User: My target is an HTH hxlR-type domain-containing protein from Bacteroidota. How does the starting nanobody sit on it?

Target: MVVLSCKCEVNEVLRNISTRWKMQILHSIARDTRQFSLLKNAFPSLSDQMLGKRLSELVADQLIEKTIVAEKAPMKIIYTPTVKGMELLQIIDDLHQWGLKW

Nanobody: EVQLVESGGGVVQPGGSLRLSCAASGFTLSDYWMSWVRQAPGKGPEWVSSIDSDGIRTMYADSVKGRFTISRDNSKNTLYLQMNSLRPEDTALYYCAKDNIFTGTLDRSSQGTLVTVSS

Reply: Numbering runs sequentially along each chain, without an antibody scheme. The binder's loop from Ile101 to Leu106 covers target Phe36 and forms backbone hydrogen bonds with target Ser37, Met75 and Ile77. Binder Val37, Pro45 and Trp47 gather around target Ile68, while binder Arg57 and Met59 lie along the helix carrying target Ser56. All structures and binding effects here are computed predictions, not measurements.

User: Does tryptophan in place of Arg57, with arginine in place of Thr58, sacrifice binding strength?

Reply: Yes, a great deal of predicted strength is sacrificed. Arg57 lies against target Gly52 and Lys53 and hydrogen-bonds to the Gln49 backbone, while Thr58 has no consistent partner. The mutant cannot be placed reliably, and neither replacement can be blamed alone.

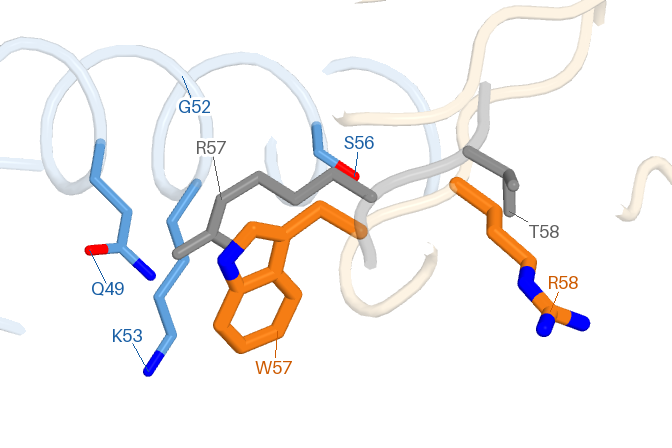
Tryptophan in place of Arg57 and arginine in place of Thr58, with old side chains gray, new ones orange, and target Gln49, Gly52, Lys53 and Ser56 blue. The close-ups each come from a single predicted structure, whose polar contacts are dashed; the text goes by what most predictions agree on, which may be fewer bonds.

User: I'm worried aspartate in place of Gly104 might wreck binding. Should I be?

Reply: No, it is predicted to enhance it. Glycine offers only a backbone hydrogen bond to target Ile77. Aspartate keeps that, rests against target Gln35 and Phe36, and hydrogen-bonds to Ser37 and the Phe36 backbone. These additions apparently outweigh losses elsewhere, including binder Phe102's contact with target Phe36. This mutant becomes the parent sequence.

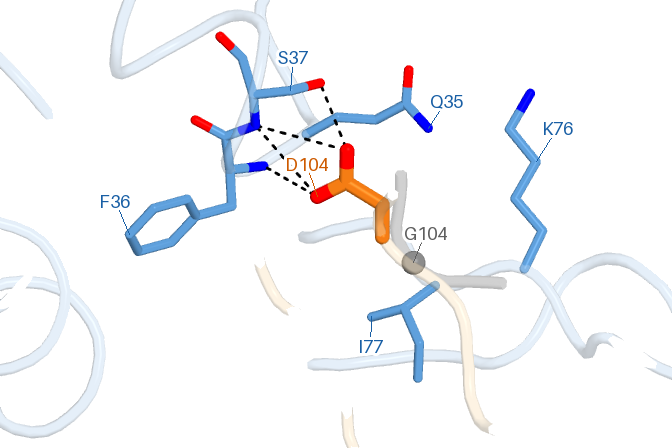
Aspartate in place of Gly104, with target Gln35, Phe36, Ser37 and Ile77.

User: Is the mutant with phenylalanine in place of Leu106 worse at binding than the parent sequence?

Reply: Yes, it is predicted to be far worse. Leucine nestles among target Ile68, Met75 and Ile77 and pairs its backbone with Met75. No dependable arrangement emerges with phenylalanine, suggesting that a rigid ring fits this hydrophobic patch poorly.

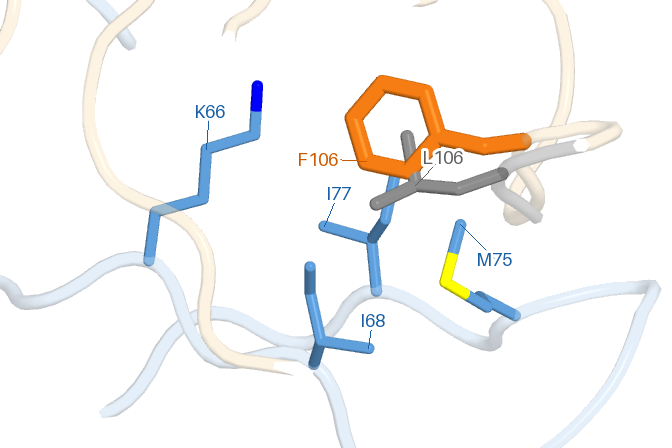
Phenylalanine in place of Leu106, with target Ile68, Met75 and Ile77.

User: Does tryptophan in place of Asp99 cost binding strength?

Reply: Yes, modelled strength falls sharply. Asp99 forms a salt bridge with target Lys66. Tryptophan removes the charge and adds bulk, either of which could explain why the mutant has no clear placement.

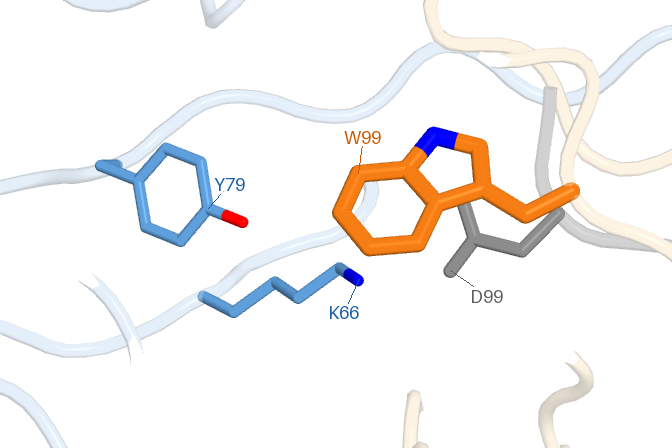
Tryptophan in place of Asp99, overlaid on the parent's pose, with target Lys66 and Tyr79.

User: Should I worry about leucine in place of Ile101 together with serine in place of Asp104?

Reply: Yes, binding is predicted to worsen. Leucine touches target Phe36 as isoleucine does. Serine keeps target Gln35 and Ile77 as partners but loses aspartate's hold on Phe36 and Ser37. That points toward position 104, though the paired replacements leave it unproven.

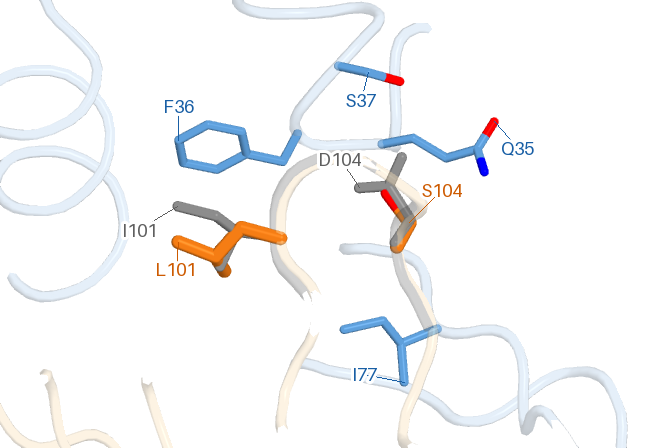
Leucine in place of Ile101 and serine in place of Asp104, with target Gln35, Phe36 and Ser37.

User: Is the mutant with tyrosine in place of both Ser35 and Leu106 worse than the parent sequence?

Reply: Yes, much worse in the prediction. Binder Ser35 only grazes target Lys66, while Leu106 sits among target Ile68, Met75 and Ile77. Two large rings may crowd the interface, but there is no trustworthy structure to show it.

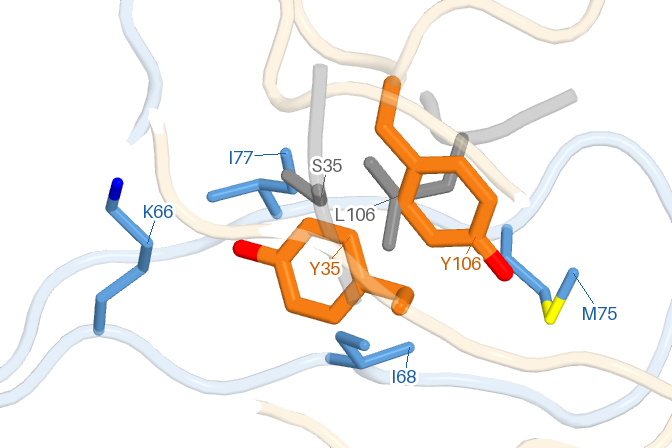
Tyrosine in place of Ser35 and Leu106, with target Lys66, Ile68, Met75 and Ile77.

User: Does valine in place of Thr105 sacrifice binding strength?

Reply: No, predicted strength is roughly preserved. These similarly shaped side chains both rest on target Pro74, so threonine's hydroxyl seems dispensable. With no clear gain, the parent sequence keeps threonine.

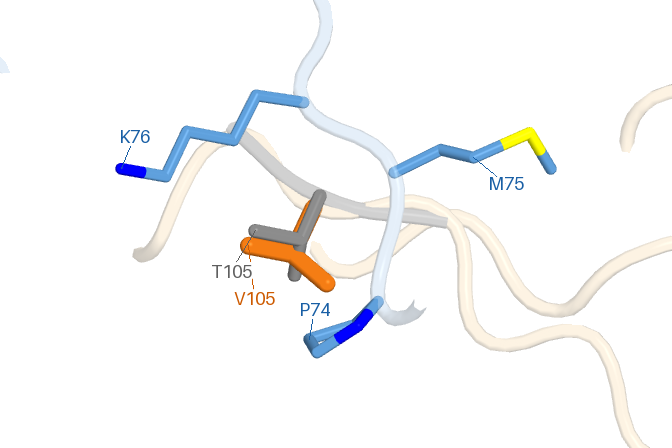
Valine in place of Thr105, with target Pro74, Met75 and Lys76.

User: I'm worried phenylalanine in place of Trp33, plus proline in place of Phe102, might wreck binding. Should I be?

Reply: No, the pair is expected to enhance it. Position 33 trades contact with target Gly52 for a faint touch on Ser56. Position 102 switches from target Asp48 to Phe36, and proline may also stiffen the loop. Binder Arg57 leaves target Lys53 and gains a salt bridge with Glu57. Neither replacement can take sole credit, and both enter the parent sequence.

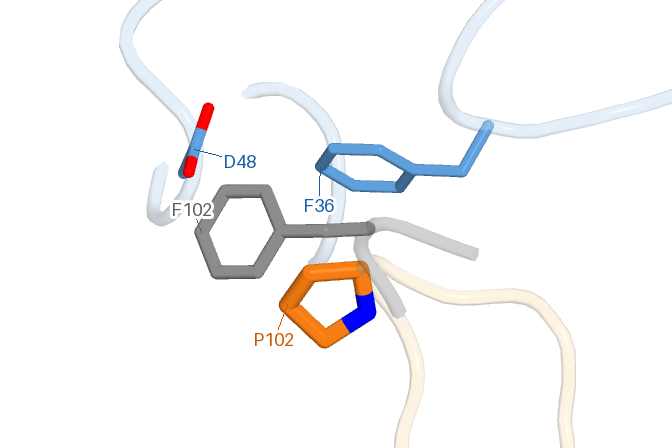
Proline in place of Phe102, with target Phe36 and Asp48.

User: Is the mutant with glutamate in place of Ser50 worse than this parent sequence?

Reply: Yes, its computed binding is far worse. Serine now only brushes target Lys66, whereas glutamate forms a salt bridge with it. However, binder Trp47 loses target Val59, and binder Arg57 and Met59 lose target Ala60. Accommodating the longer side chain may cost more than the charge pair returns.

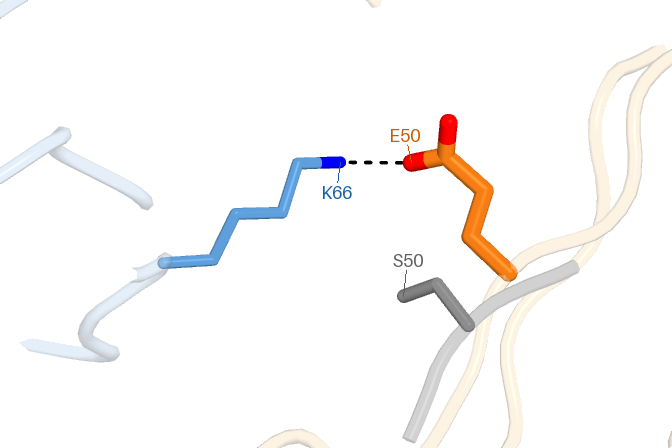
Glutamate in place of Ser50, with target Lys66.

User: Does phenylalanine in place of Arg57 give up binding strength?

Reply: Yes, the predicted loss is large. Arginine runs along target Ser56, Glu57 and Ala60, pairing its charge with Glu57. Phenylalanine reaches only target Lys53, so this helix appears to favor a long, positive side chain.

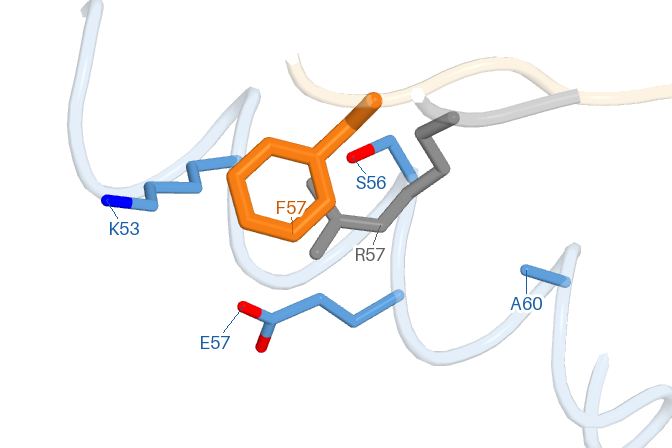
Phenylalanine in place of Arg57, with target Lys53, Ser56, Glu57 and Ala60.

User: Should I worry that methionine in place of Phe33 might spoil binding?

Reply: No, modelled binding improves. Phenylalanine skims target Ser56, and methionine skims both Ser56 and Lys66. Such faint contacts do not explain the gain. Met33 joins the parent sequence.

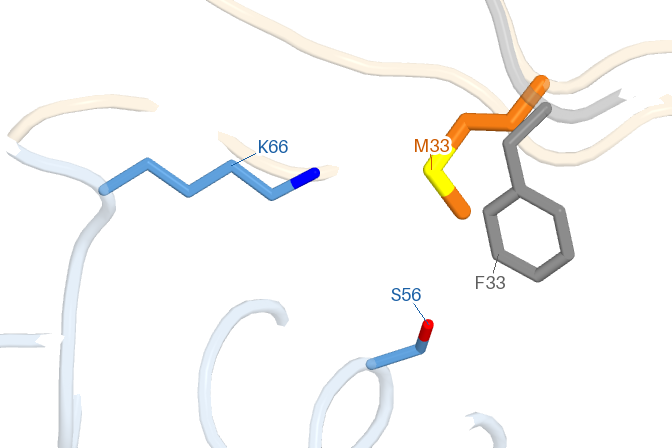
Methionine in place of Phe33, with target Ser56 and Lys66.

User: With tyrosine in place of Arg57 and tryptophan in place of Met59, is the mutant worse than the parent sequence?

Reply: Yes, it is expected to bind far worse. Arg57 supplies the salt bridge to target Glu57, and Met59 covers target Ser56, Val59 and Ala60. Bulky aromatics may suit this helix less than flexible chains do, but the mutant's position is too uncertain to read new contacts.

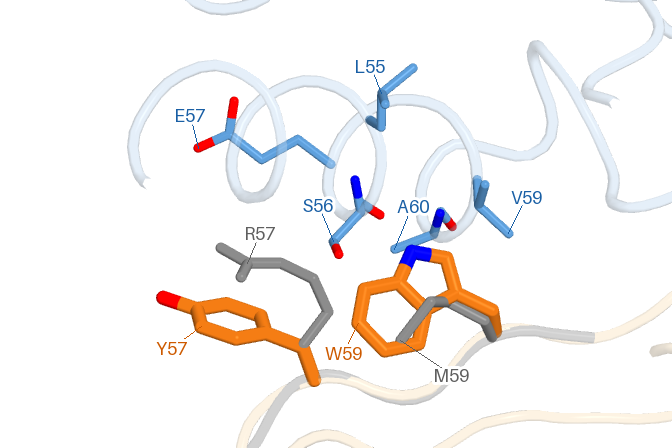
Tyrosine in place of Arg57 and tryptophan in place of Met59, overlaid on the parent's pose, with target Ser56, Glu57, Val59 and Ala60.

User: Does histidine in place of Arg57, with valine in place of Leu106, sacrifice strength?

Reply: Yes, predicted strength drops steeply, and no convincing complex forms. Histidine is shorter and mostly neutral, probably a poor partner for target Glu57. Valine may fall short of leucine's reach to target Ile68, Met75 and Ile77. Their effects cannot be separated.

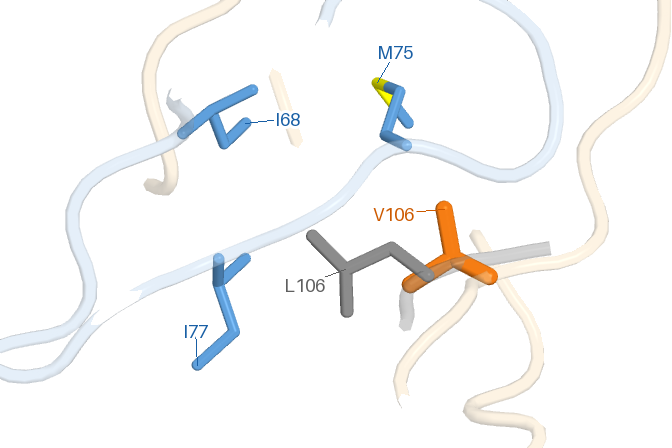
Valine in place of Leu106, overlaid on the parent's pose, with target Ile68, Met75 and Ile77.

User: I'm worried tryptophan in place of Thr103 might wreck binding. Should I be?

Reply: Yes, binding is predicted to worsen greatly. Threonine's backbone hydrogen-bonds to target Lys76, while tryptophan finds no lasting partner. Binder Pro102 also loses target Phe36, and binder Asp104 loses its packing against target Ile77, suggesting a disturbed loop.

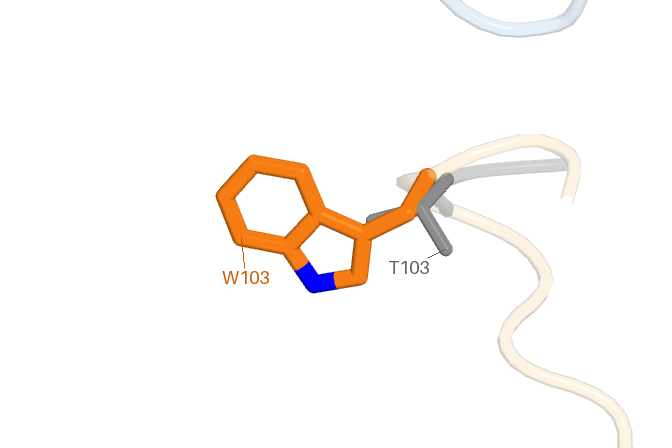
Tryptophan in place of Thr103, with no target residue near enough to draw.

User: Is the mutant with tryptophan in place of Ser50 and glutamine in place of Arg57 worse than the parent sequence?

Reply: Yes, far worse as modelled. Tryptophan, like serine, hardly reaches target Lys66. Glutamine touches target Lys53 and hydrogen-bonds to Ser56, but lacks arginine's salt bridge to Glu57. Added bulk and lost charge could both contribute.

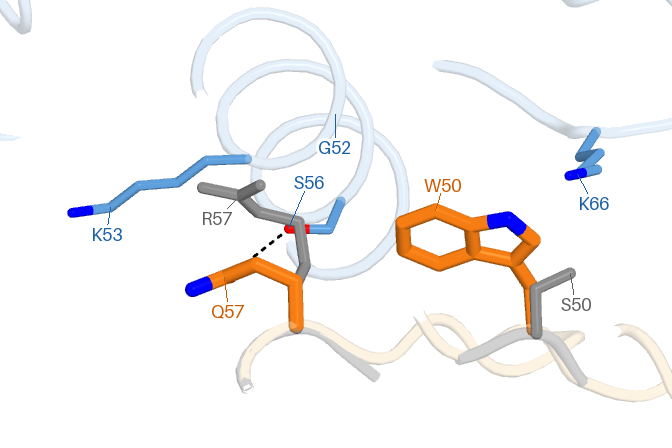
Tryptophan in place of Ser50 and glutamine in place of Arg57, the parent overlaid on the mutant's pose, with target Lys53, Ser56 and Lys66.

User: Does glycine in place of Asp104 sacrifice binding strength?

Reply: Yes, predicted strength is sacrificed. The backbone bond to target Ile77 survives, but aspartate's packing against target Gln35, Phe36, Lys76 and Ile77 disappears, along with its hydrogen bond to the Phe36 backbone. The side chain seems to matter in this background too.

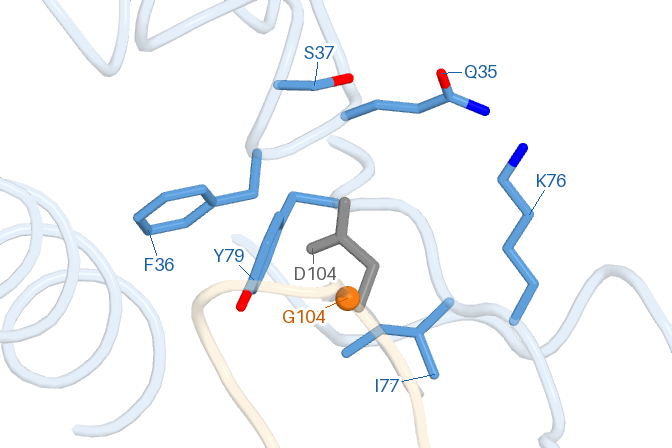
Glycine in place of Asp104, with target Gln35, Phe36, Lys76 and Ile77.

User: Should I worry about glutamine in place of Thr103 alongside tryptophan in place of Asp104?

Reply: Yes, computed binding is much weaker. Position 103 loses its backbone bond to target Lys76. Tryptophan meets target Phe36 and Tyr79 and keeps the Ile77 backbone pairing, but drops the hydrogen bond to Phe36. The binder shifts and its Ile101 leaves target Phe36, perhaps because the loop cannot accommodate the larger pair.

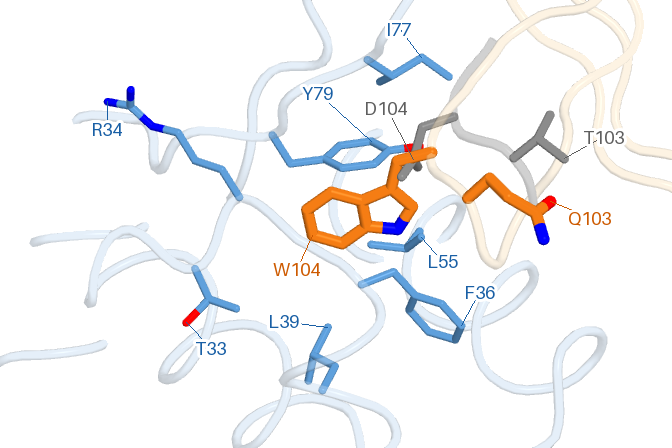
Glutamine in place of Thr103 and tryptophan in place of Asp104, with target Phe36, Ile77 and Tyr79.

User: Is the mutant with only tryptophan in place of Ser50 worse than the parent sequence?

Reply: Yes, it is predicted to be far worse. Serine makes minimal contact with target Lys66, yet tryptophan leaves the binder without a reliable placement. Since glutamate also fares badly, small size is probably what matters here.

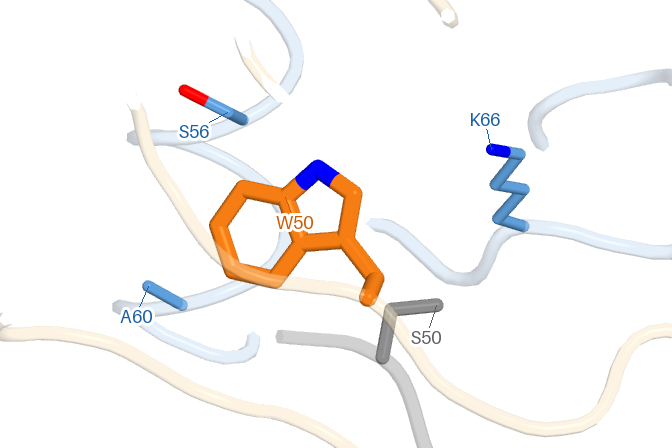
Tryptophan in place of Ser50, with target Ser56, Ala60 and Lys66.

User: Which design ranks best overall?

Reply: The one with methionine in place of Trp33, proline in place of Phe102 and aspartate in place of Gly104. It is predicted to bind far better than the start, with a confidently modelled interface.

Sequence: EVQLVESGGGVVQPGGSLRLSCAASGFTLSDYMMSWVRQAPGKGPEWVSSIDSDGIRTMYADSVKGRFTISRDNSKNTLYLQMNSLRPEDTALYYCAKDNIPTDTLDRSSQGTLVTVSS

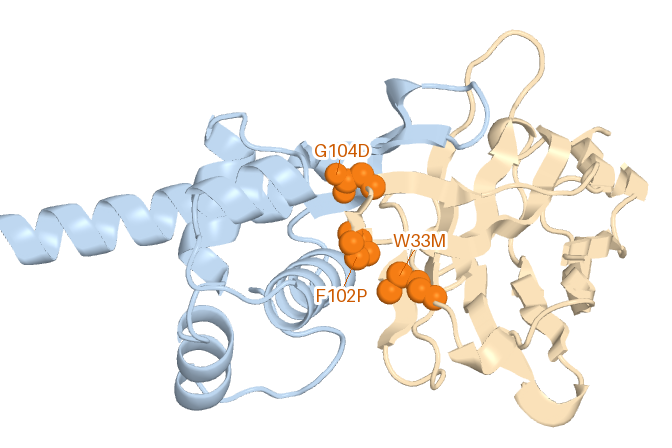
The whole final complex, with the target pale blue, the binder pale orange and side chains that differ from the start as orange spheres.

User: What does this target want from a binder?

Reply: The predictions favor a loop that pairs its backbone with target Met75 and Ile77. Within it, they favor aspartate at 104 for hydrogen bonding and leucine at 106 for hydrophobic fit, with Ile101 and Pro102 against target Phe36 and threonine kept at 103. Position 105 accepts threonine or valine.

Two charge pairs also carry the interface: binder Asp99 with target Lys66, and binder Arg57 with target Glu57. Binder Val37, Pro45 and Trp47 provide nonpolar cover for target Ile68, as binder Met59 does for the helix. At binder position 33, methionine is favored over phenylalanine for unclear reasons.

The predictions argue for keeping binder Ser50 small, even when a longer residue offers a salt bridge, and for avoiding large aromatics at binder positions 50, 57, 99, 103 and 106.